# A nanobody meets a bacterial RNA methyltransferase

A leucine sits on a surface helix of bacterial 16S rRNA (cytidine(1402)-2'-O)-methyltransferase, its greasy side chain a turn away from two acidic residues. This mixed patch is part of the site approached by a designed nanobody of 114 residues.

Target sequence: MPALVNSGLPNDRFVFEGFLPLKKGRQARLKLLSQEQRTIVLYVSPHKLNKTLEDIALYFGAARLISISREISKVFEETRRGTVQSILEHFTNHPAKGEIVLVISGASET

Starting binder: QVQLVESGGGLVQAGGSLRLSCAASGSISSYATRGWYRQAPGKQRELVAAINSEGKTYYADSVKGRFTLSRDNAKNTVYLQMNSLKPEDTAVYYCNVGSRRSYWGQGTQVTVSS

Predicted structure:
């Protein structure tokens, strides 16, 4: 998985969560994942990215290390690493486009 | 640049209360989440409580119902009211503001005697 390898986070064991629930069960899932010790991989639609990052900052903590990988075109791809809060501030000012993979460090990595 | 100063820690008997304060100097992003973490000796630092820009709060299960996080935007300060304290709440408590950089306070010791 290129996004996981490019994240700089541990990649020998991970949890692939796919998409978070939109409403029902979302808070319970976020709470459960916040305690996960392994690296977590999520798919996020670009228009949901900022809300997803806000929820991660709240439930996992603003200092949680994450990576965002996105494909801008077939030949251009970007990976951005940092705390969830720093990445949220970036994408608040630079709206995301393209397909997004969000990689979250496990709880033991903080 | 943001500087954070915690206060309000100390020694208290089990069942007692303390109120921690975290005053911030400098500008904080309108999207910043502010939080309290704690670290007991020999343990990893854990998130205790957080409040986001919308006022939504998170509490760890170990403190829910006993700790209340609030903020005073005019003073640029967040508070952690800690009630019904237990010996297992003994730790150094750190406040945090995430922005382009993570900012942390110096830590304030809370010791709960049995």
């Amino acid at each position: 998985m290129p996004a996981l390898v490019n994240s700089g986070l541990p990649n020998d064991r991970f949890v692939f969560e796919g998409f978070l629930p939109l409403k029902k069960g979302r808070q319970a899932r976020l709470k459960l994942l916040s305690q996960e010790q392994r690296t977590i991989v999520l798919y996020v639609s670009p228009h949901k990215l900022n809300k997803t990052l806000e929820d991660i900052a709240l439930y996992f903590g603003a200092a949680r290390l994450i990576s965002i990988s996105r494909e801008i075109s077939k030949v251009f791809e970007e990976t951005r690493r940092g705390t969830v809060q720093s990445i949220l501030e970036h994408f608040t000012n630079h709206p995301a486009k393209g397909e997004i993979v969000l990689v979250i460090s496990g709880a033991s990595e903080t | 640049q943001v500087q954070l100063v915690e206060s309000g820690g100390g020694l208290v008997q089990a069942g007692g209360s303390l109120r921690l304060s975290c005053a911030a100097s400098g500008s904080i992003s309108s999207y910043a989440t502010r939080g309290w973490y704690r670290q007991a000796p020999g343990k990893q630092r854990e998130l205790v409580a957080a409040i986001n820009s919308e006022g939504k709060t998170y509490y760890a299960d170990s403190v829910k119902g006993r700790f209340t996080l609030s903020r005073d935007n005019a003073k640029n300060t967040v508070y952690l009211q800690m009630n019904s304290l237990k010996p297992e709440d003994t730790a150094v408590y750190y406040c945090n503001v995430g922005s382009r950089r993570s900012y942390w306070g110096q830590g304030t010791q809370v010791t709960v005697s049995s």

Every structure here, and every gain, loss or tie, is computed rather than measured. Residues are numbered sequentially along each chain, without an antibody numbering scheme.

That leucine is target L58, and at the start it meets CDR2, the second of the binder's three recognition loops. CDR1 and CDR3 approach another helix, which carries target Q85, E89 and T92. Each trial alters the best design so far, called the baseline, and is judged against it.

## CDR2 beside target E54 and L58

In the first trial, T57L in the binder is expected to raise affinity for the target. Both threonine and leucine only graze target L58, so direct contact explains little. Elsewhere, binder T33 trades its contact with target A57 for a hydrogen bond to target Q85, which suggests an indirect benefit. T57L enters the baseline.

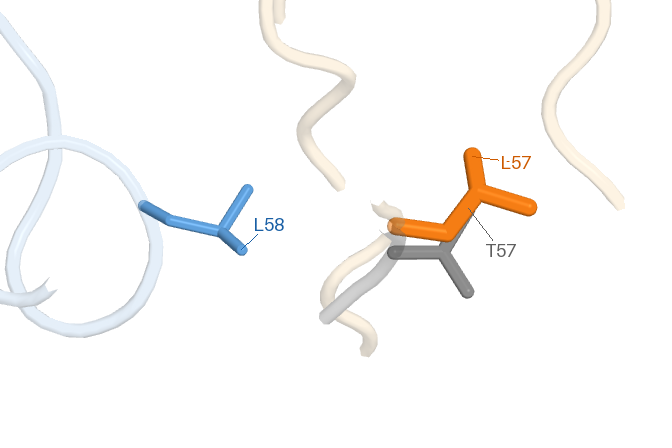
Binder T57L beside target L58, with the old side chain in gray, the new one in orange and the target in blue. These views use one predicted model apiece and draw its polar contacts as dashes; the text follows the consensus of the predictions, so the two can differ.

Relative to the baseline, binder E54R is predicted to favor complex formation. The original glutamate sits close to the target's own E54, putting two negative charges together. Arginine turns that pairing into a salt bridge, the likely source of the gain, and binder R100 also settles against target E89. The change is kept.

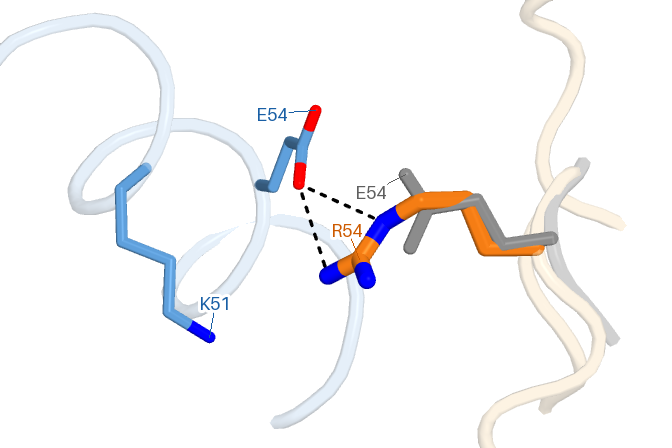
Binder E54R with target K51 and E54.

## CDR1 and CDR3 along the target's Q85 helix

For binder Y31T, the predicted outcome is about the same affinity. Tyrosine lies against target E89 and T92. Threonine gives up that packing and forms a hydrogen bond to E89, while the backbone bond to target Q85 survives. Binder S29 loses its own hydrogen bond to E89, so gains and losses may cancel. The baseline keeps Y31.

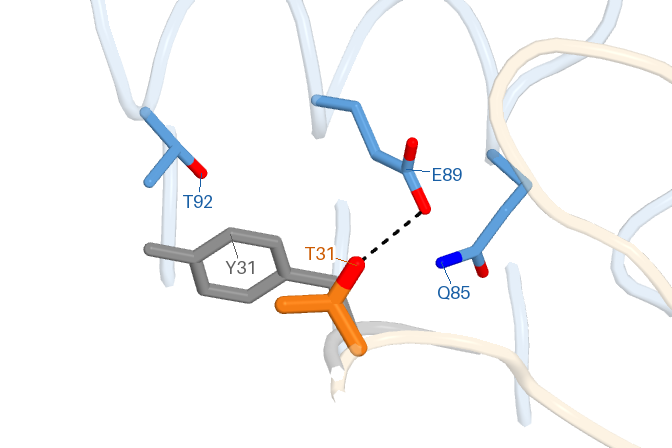
Binder Y31T with target Q85, E89 and T92.

With binder S99D, modelled affinity is severely compromised. Serine makes only light contact with target Q85, S86 and E89, and the aspartate variant cannot be placed reliably on the target. A negative charge so near E89 is a plausible cause. Serine stays.

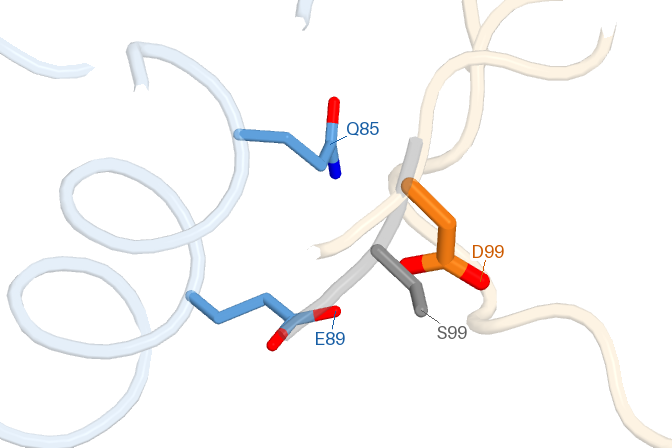
Binder S99D with target Q85 and E89.

If T33S were made in the binder, binding would be expected to weaken sharply. Threonine forms a hydrogen bond to target Q85 and rests against target A62, whereas serine yields no dependable model of the complex. Serine keeps the hydroxyl but lacks the methyl group, which may fill space and help orient the side chain. The change is dropped.

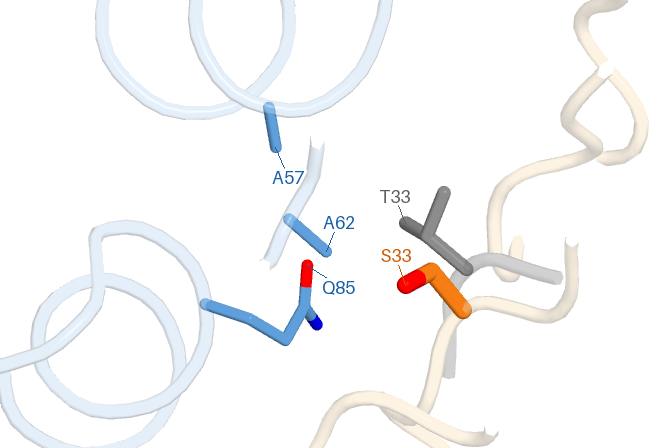
Binder T33S with target A57, A62 and Q85.

It would seem that binder T33S+N96L leaves computed affinity far lower. In the baseline, N96 just brushes target A62, beside the contacts made by T33. With both changed, no convincing binding arrangement emerges. T33S alone already has that effect, so the trial says little about N96L. Neither is kept.

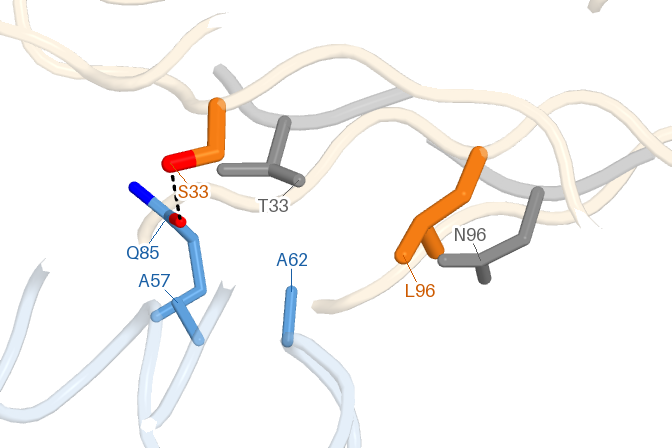
Binder T33S+N96L with target A57, A62 and Q85.

Y31L in the binder is expected to increase affinity. Like tyrosine, leucine lies against target E89 and T92 and makes a backbone hydrogen bond to target Q85. The smaller, nonpolar side chain may fit more comfortably, but the unchanged contacts do not establish a reason. Y31L joins T57L and E54R in the baseline.

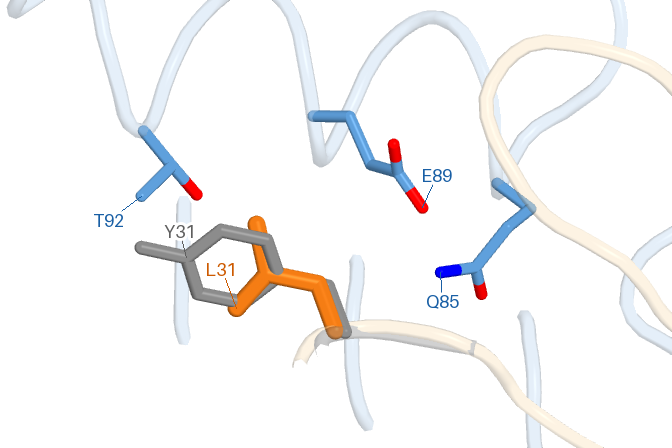
Binder Y31L with target Q85, E89 and T92.

Against this baseline, binder A32L is predicted to leave complex formation essentially unaffected. Alanine skims target Q85 and E89, and leucine skims only Q85. Binder L31, T33 and L47 gain packing against target L88, A57 and F60, respectively, perhaps offset by the loss of T33's hydrogen bond to Q85. The baseline is unchanged.

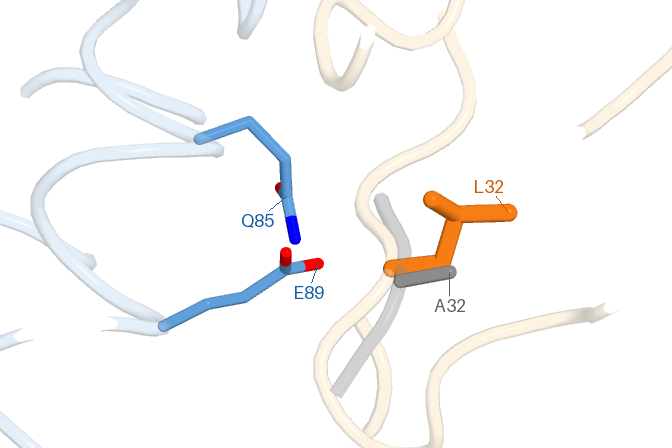
Binder A32L with target Q85 and E89.

## The charges at target K51 and D55

The prediction for binder K56R is no appreciable change in affinity. Arginine adds a salt bridge to target D55 and leans on target L58, yet like lysine it sits near the positive charge of target K51. The new contacts bring no evident benefit, possibly because surface charges are already well served by water. Lysine remains.

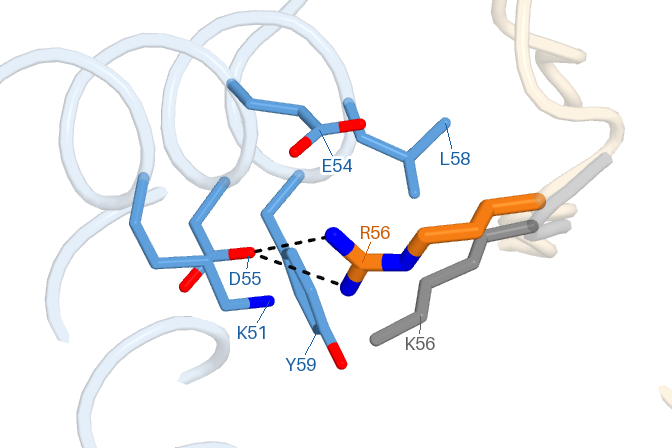
Binder K56R with target K51, E54, D55, L58 and Y59.

## CDR3 near target A62 and E89

Under binder S99E, predicted affinity falls steeply. Serine's glancing contacts with target Q85, S86 and E89 give way to a complex with no well-defined geometry. Glutamate fares like aspartate despite its longer reach. Repulsion from E89 would account for both, although so would a shortage of room. The change is discarded.

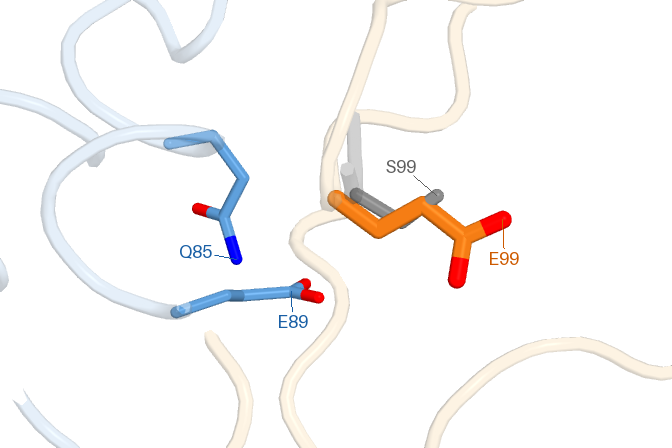
Binder S99E, overlaid on the baseline's pose, with target Q85 and E89.

Were the binder to carry L57V+G98K, binding would be expected to suffer greatly. In the baseline, L57 grazes target L58, and G98 lies lightly against target A62, Q85 and E89. The variant has no trustworthy placement. A long lysine may not fit where glycine does, but this trial cannot separate the two changes, and neither goes forward.

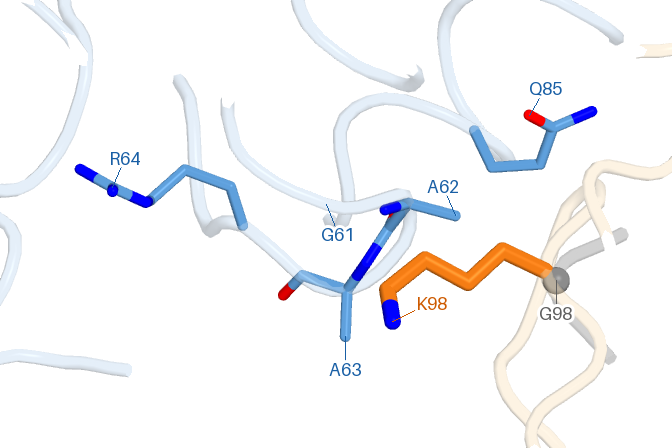
Binder G98K, overlaid on the baseline's pose, with target G61, A62, A63, R64 and Q85.

Binder G98N appears to leave modelled affinity much lower. Here, replacing the glycine beside target A62, Q85 and E89 is enough by itself to make the binding arrangement uncertain. The position may lack space for a larger residue, or the loop may need a backbone shape that glycine adopts most easily. G98 stays.

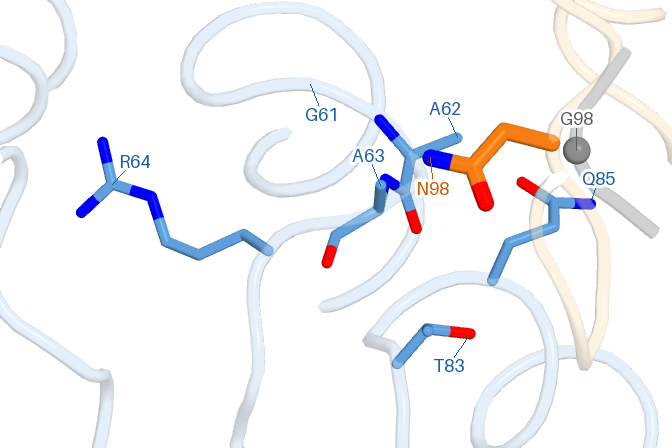
Binder G98N, overlaid on the baseline's pose, with target G61 through R64, T83 and Q85.

## CDR1 between the two helices

A32L+R34Y in the binder is expected to raise affinity. L32 packs against target Q85, which alanine only skims, while neither arginine nor tyrosine at binder position 34 holds a consistent contact with the target. Binder T33 exchanges its contact with target A62 for target A57 and L58, and binder L47 gains target F60. The hydrogen bonds from binder T33 and the L31 backbone to Q85 both disappear.

Because A32L alone makes little difference on this same baseline, R34Y appears to contribute, perhaps by altering how the loop is supported. Whether it would help without A32L is untested. Both changes enter the baseline.

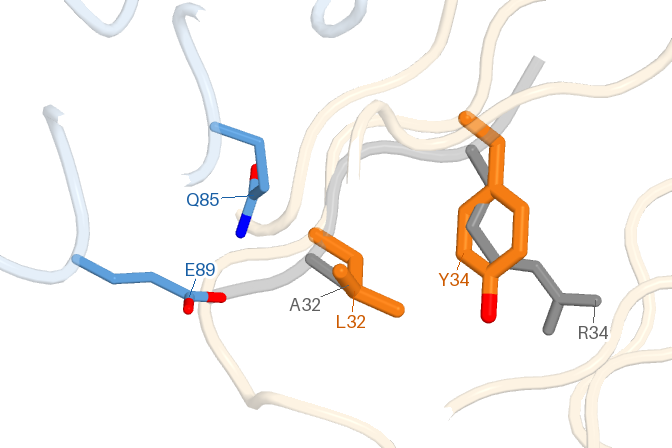
Binder A32L+R34Y with target Q85 and E89.

Compared with the new baseline, binder L31S is predicted to leave complex formation much as it is. Leucine's packing against target E89 and T92 gives way to faint contacts with target Q85, L88 and E89, and binder S29 loses its hydrogen bond to E89. The contacts do not explain why this costs so little. Leucine is retained.

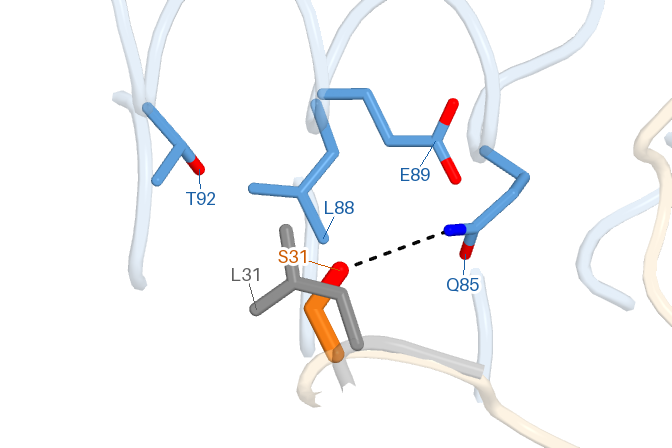
Binder L31S with target Q85, L88, E89 and T92.

## CDR2 around target K31 and L58

For binder Y59F, the computed result is roughly equal affinity. Either ring only just reaches target K31, and the one contact lost is between binder A50 and target L58. The tyrosine's hydroxyl therefore looks dispensable. With nothing gained, the baseline keeps its tyrosine.

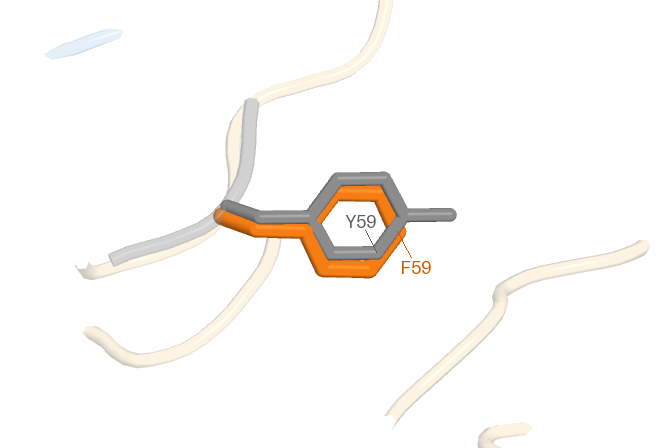
Binder Y59F, with no target residue near enough to be drawn.

With binder I51V, expected affinity is heavily compromised. Isoleucine and valine both make only marginal contact with target L58, so the interface offers no clear explanation. This position generally points into a nanobody's own fold, where losing even one carbon might loosen the support for CDR2. Isoleucine stays.

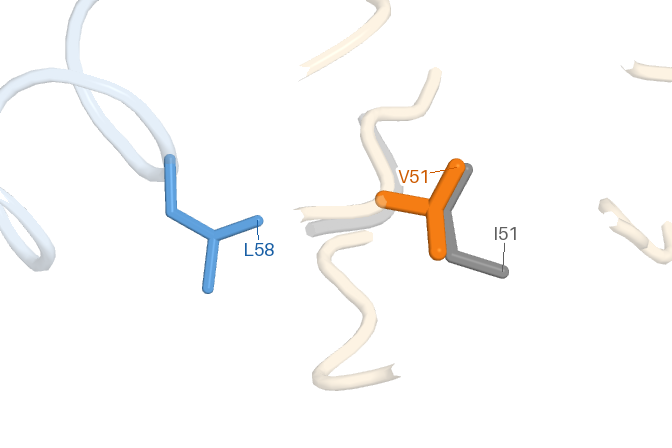
Binder I51V with target L58.

If binder Y58I were introduced, predicted binding would be far weaker. Tyrosine spreads across target K31, L58 and Y59. Isoleucine keeps the latter two but loses K31, and the binder shifts on the target.

In the shifted pose, binder N52 meets target L58 and binder R100 forms a salt bridge with target E89. However, binder S29 loses its hydrogen bond to E89, and binder L31 comes away from target E89 and T92. The broad ring may help set the orientation of the whole nanobody. The change is not kept.

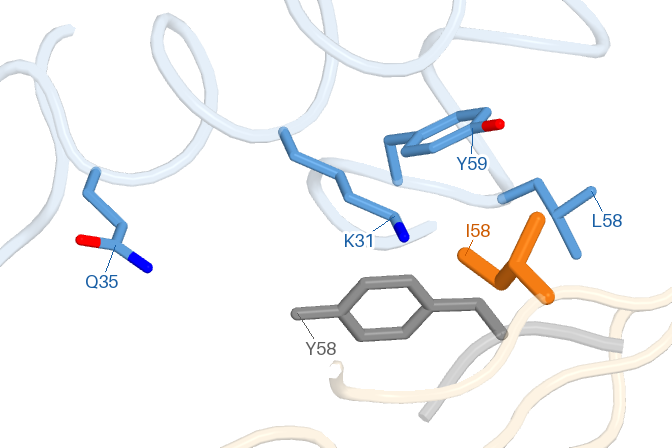
Binder Y58I with target K31, Q35, L58 and Y59.

It would seem that binder Y59G leaves predicted affinity much lower. The tyrosine hardly reaches target K31, yet with glycine there the complex can no longer be modelled with confidence. Since phenylalanine is tolerated, the ring probably supports the binder's own structure, or glycine makes the backbone beside binder Y58 too flexible. The baseline stands.

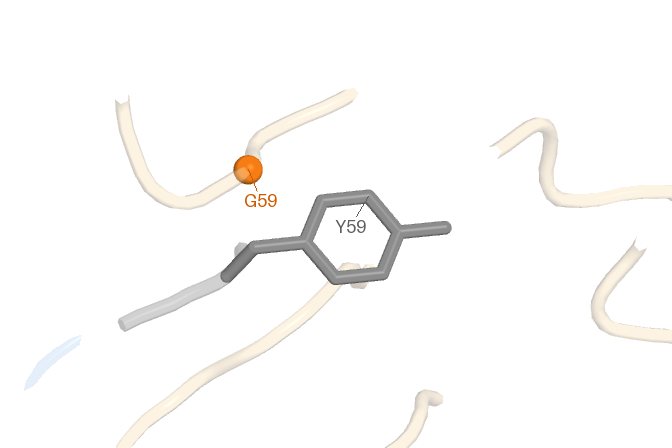
Binder Y59G, with no target residue within drawing range.

## The whole interface

The best design carries Y31L+A32L+R34Y+E54R+T57L and is predicted to bind far better than the starting nanobody.

Final binder: QVQLVESGGGLVQAGGSLRLSCAASGSISSLLTYGWYRQAPGKQRELVAAINSRGKLYYADSVKGRFTLSRDNAKNTVYLQMNSLKPEDTAVYYCNVGSRRSYWGQGTQVTVSS

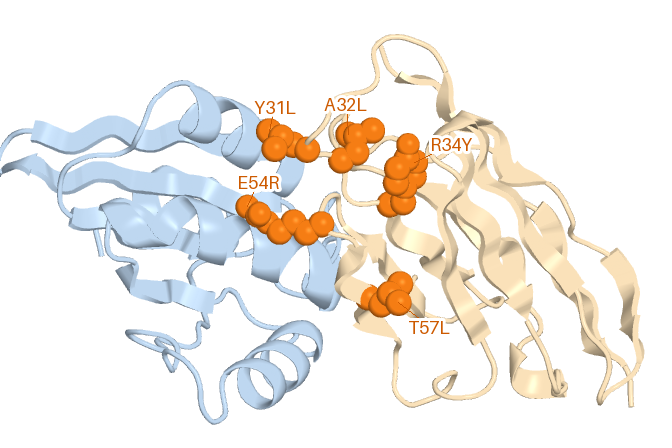
The final complex, with the target in pale blue, the binder in pale orange and side chains that differ from the start as orange spheres.

The predictions favor a binder that surrounds target L58, here with T33, A50, K56 and Y58. They prefer threonine to serine at binder position 33, and tyrosine's broad ring to isoleucine at 58. Opposite target E54, they favor a positive arginine at binder position 54. The binder's framework extends this interface, with L47 against target F60 and G61, D61 paired with target K31, and W104 against target A63, though no trial tests those positions.

Along the target's Q85 helix, the favored design has leucines at binder positions 31 and 32. Position 31 also tolerates small polar residues, and the predicted gain at 32 appears only alongside Y34. Leucine is favored at binder position 57 as well, despite having little direct contact.

The predictions argue against acidic residues at binder position 99, near target E89, and against adding bulk at binder G98, whose backbone forms a hydrogen bond to target T83 in the final model. They also favor keeping isoleucine at binder position 51 and an aromatic ring at 59, two residues that scarcely meet the target but may hold the binding surface in shape.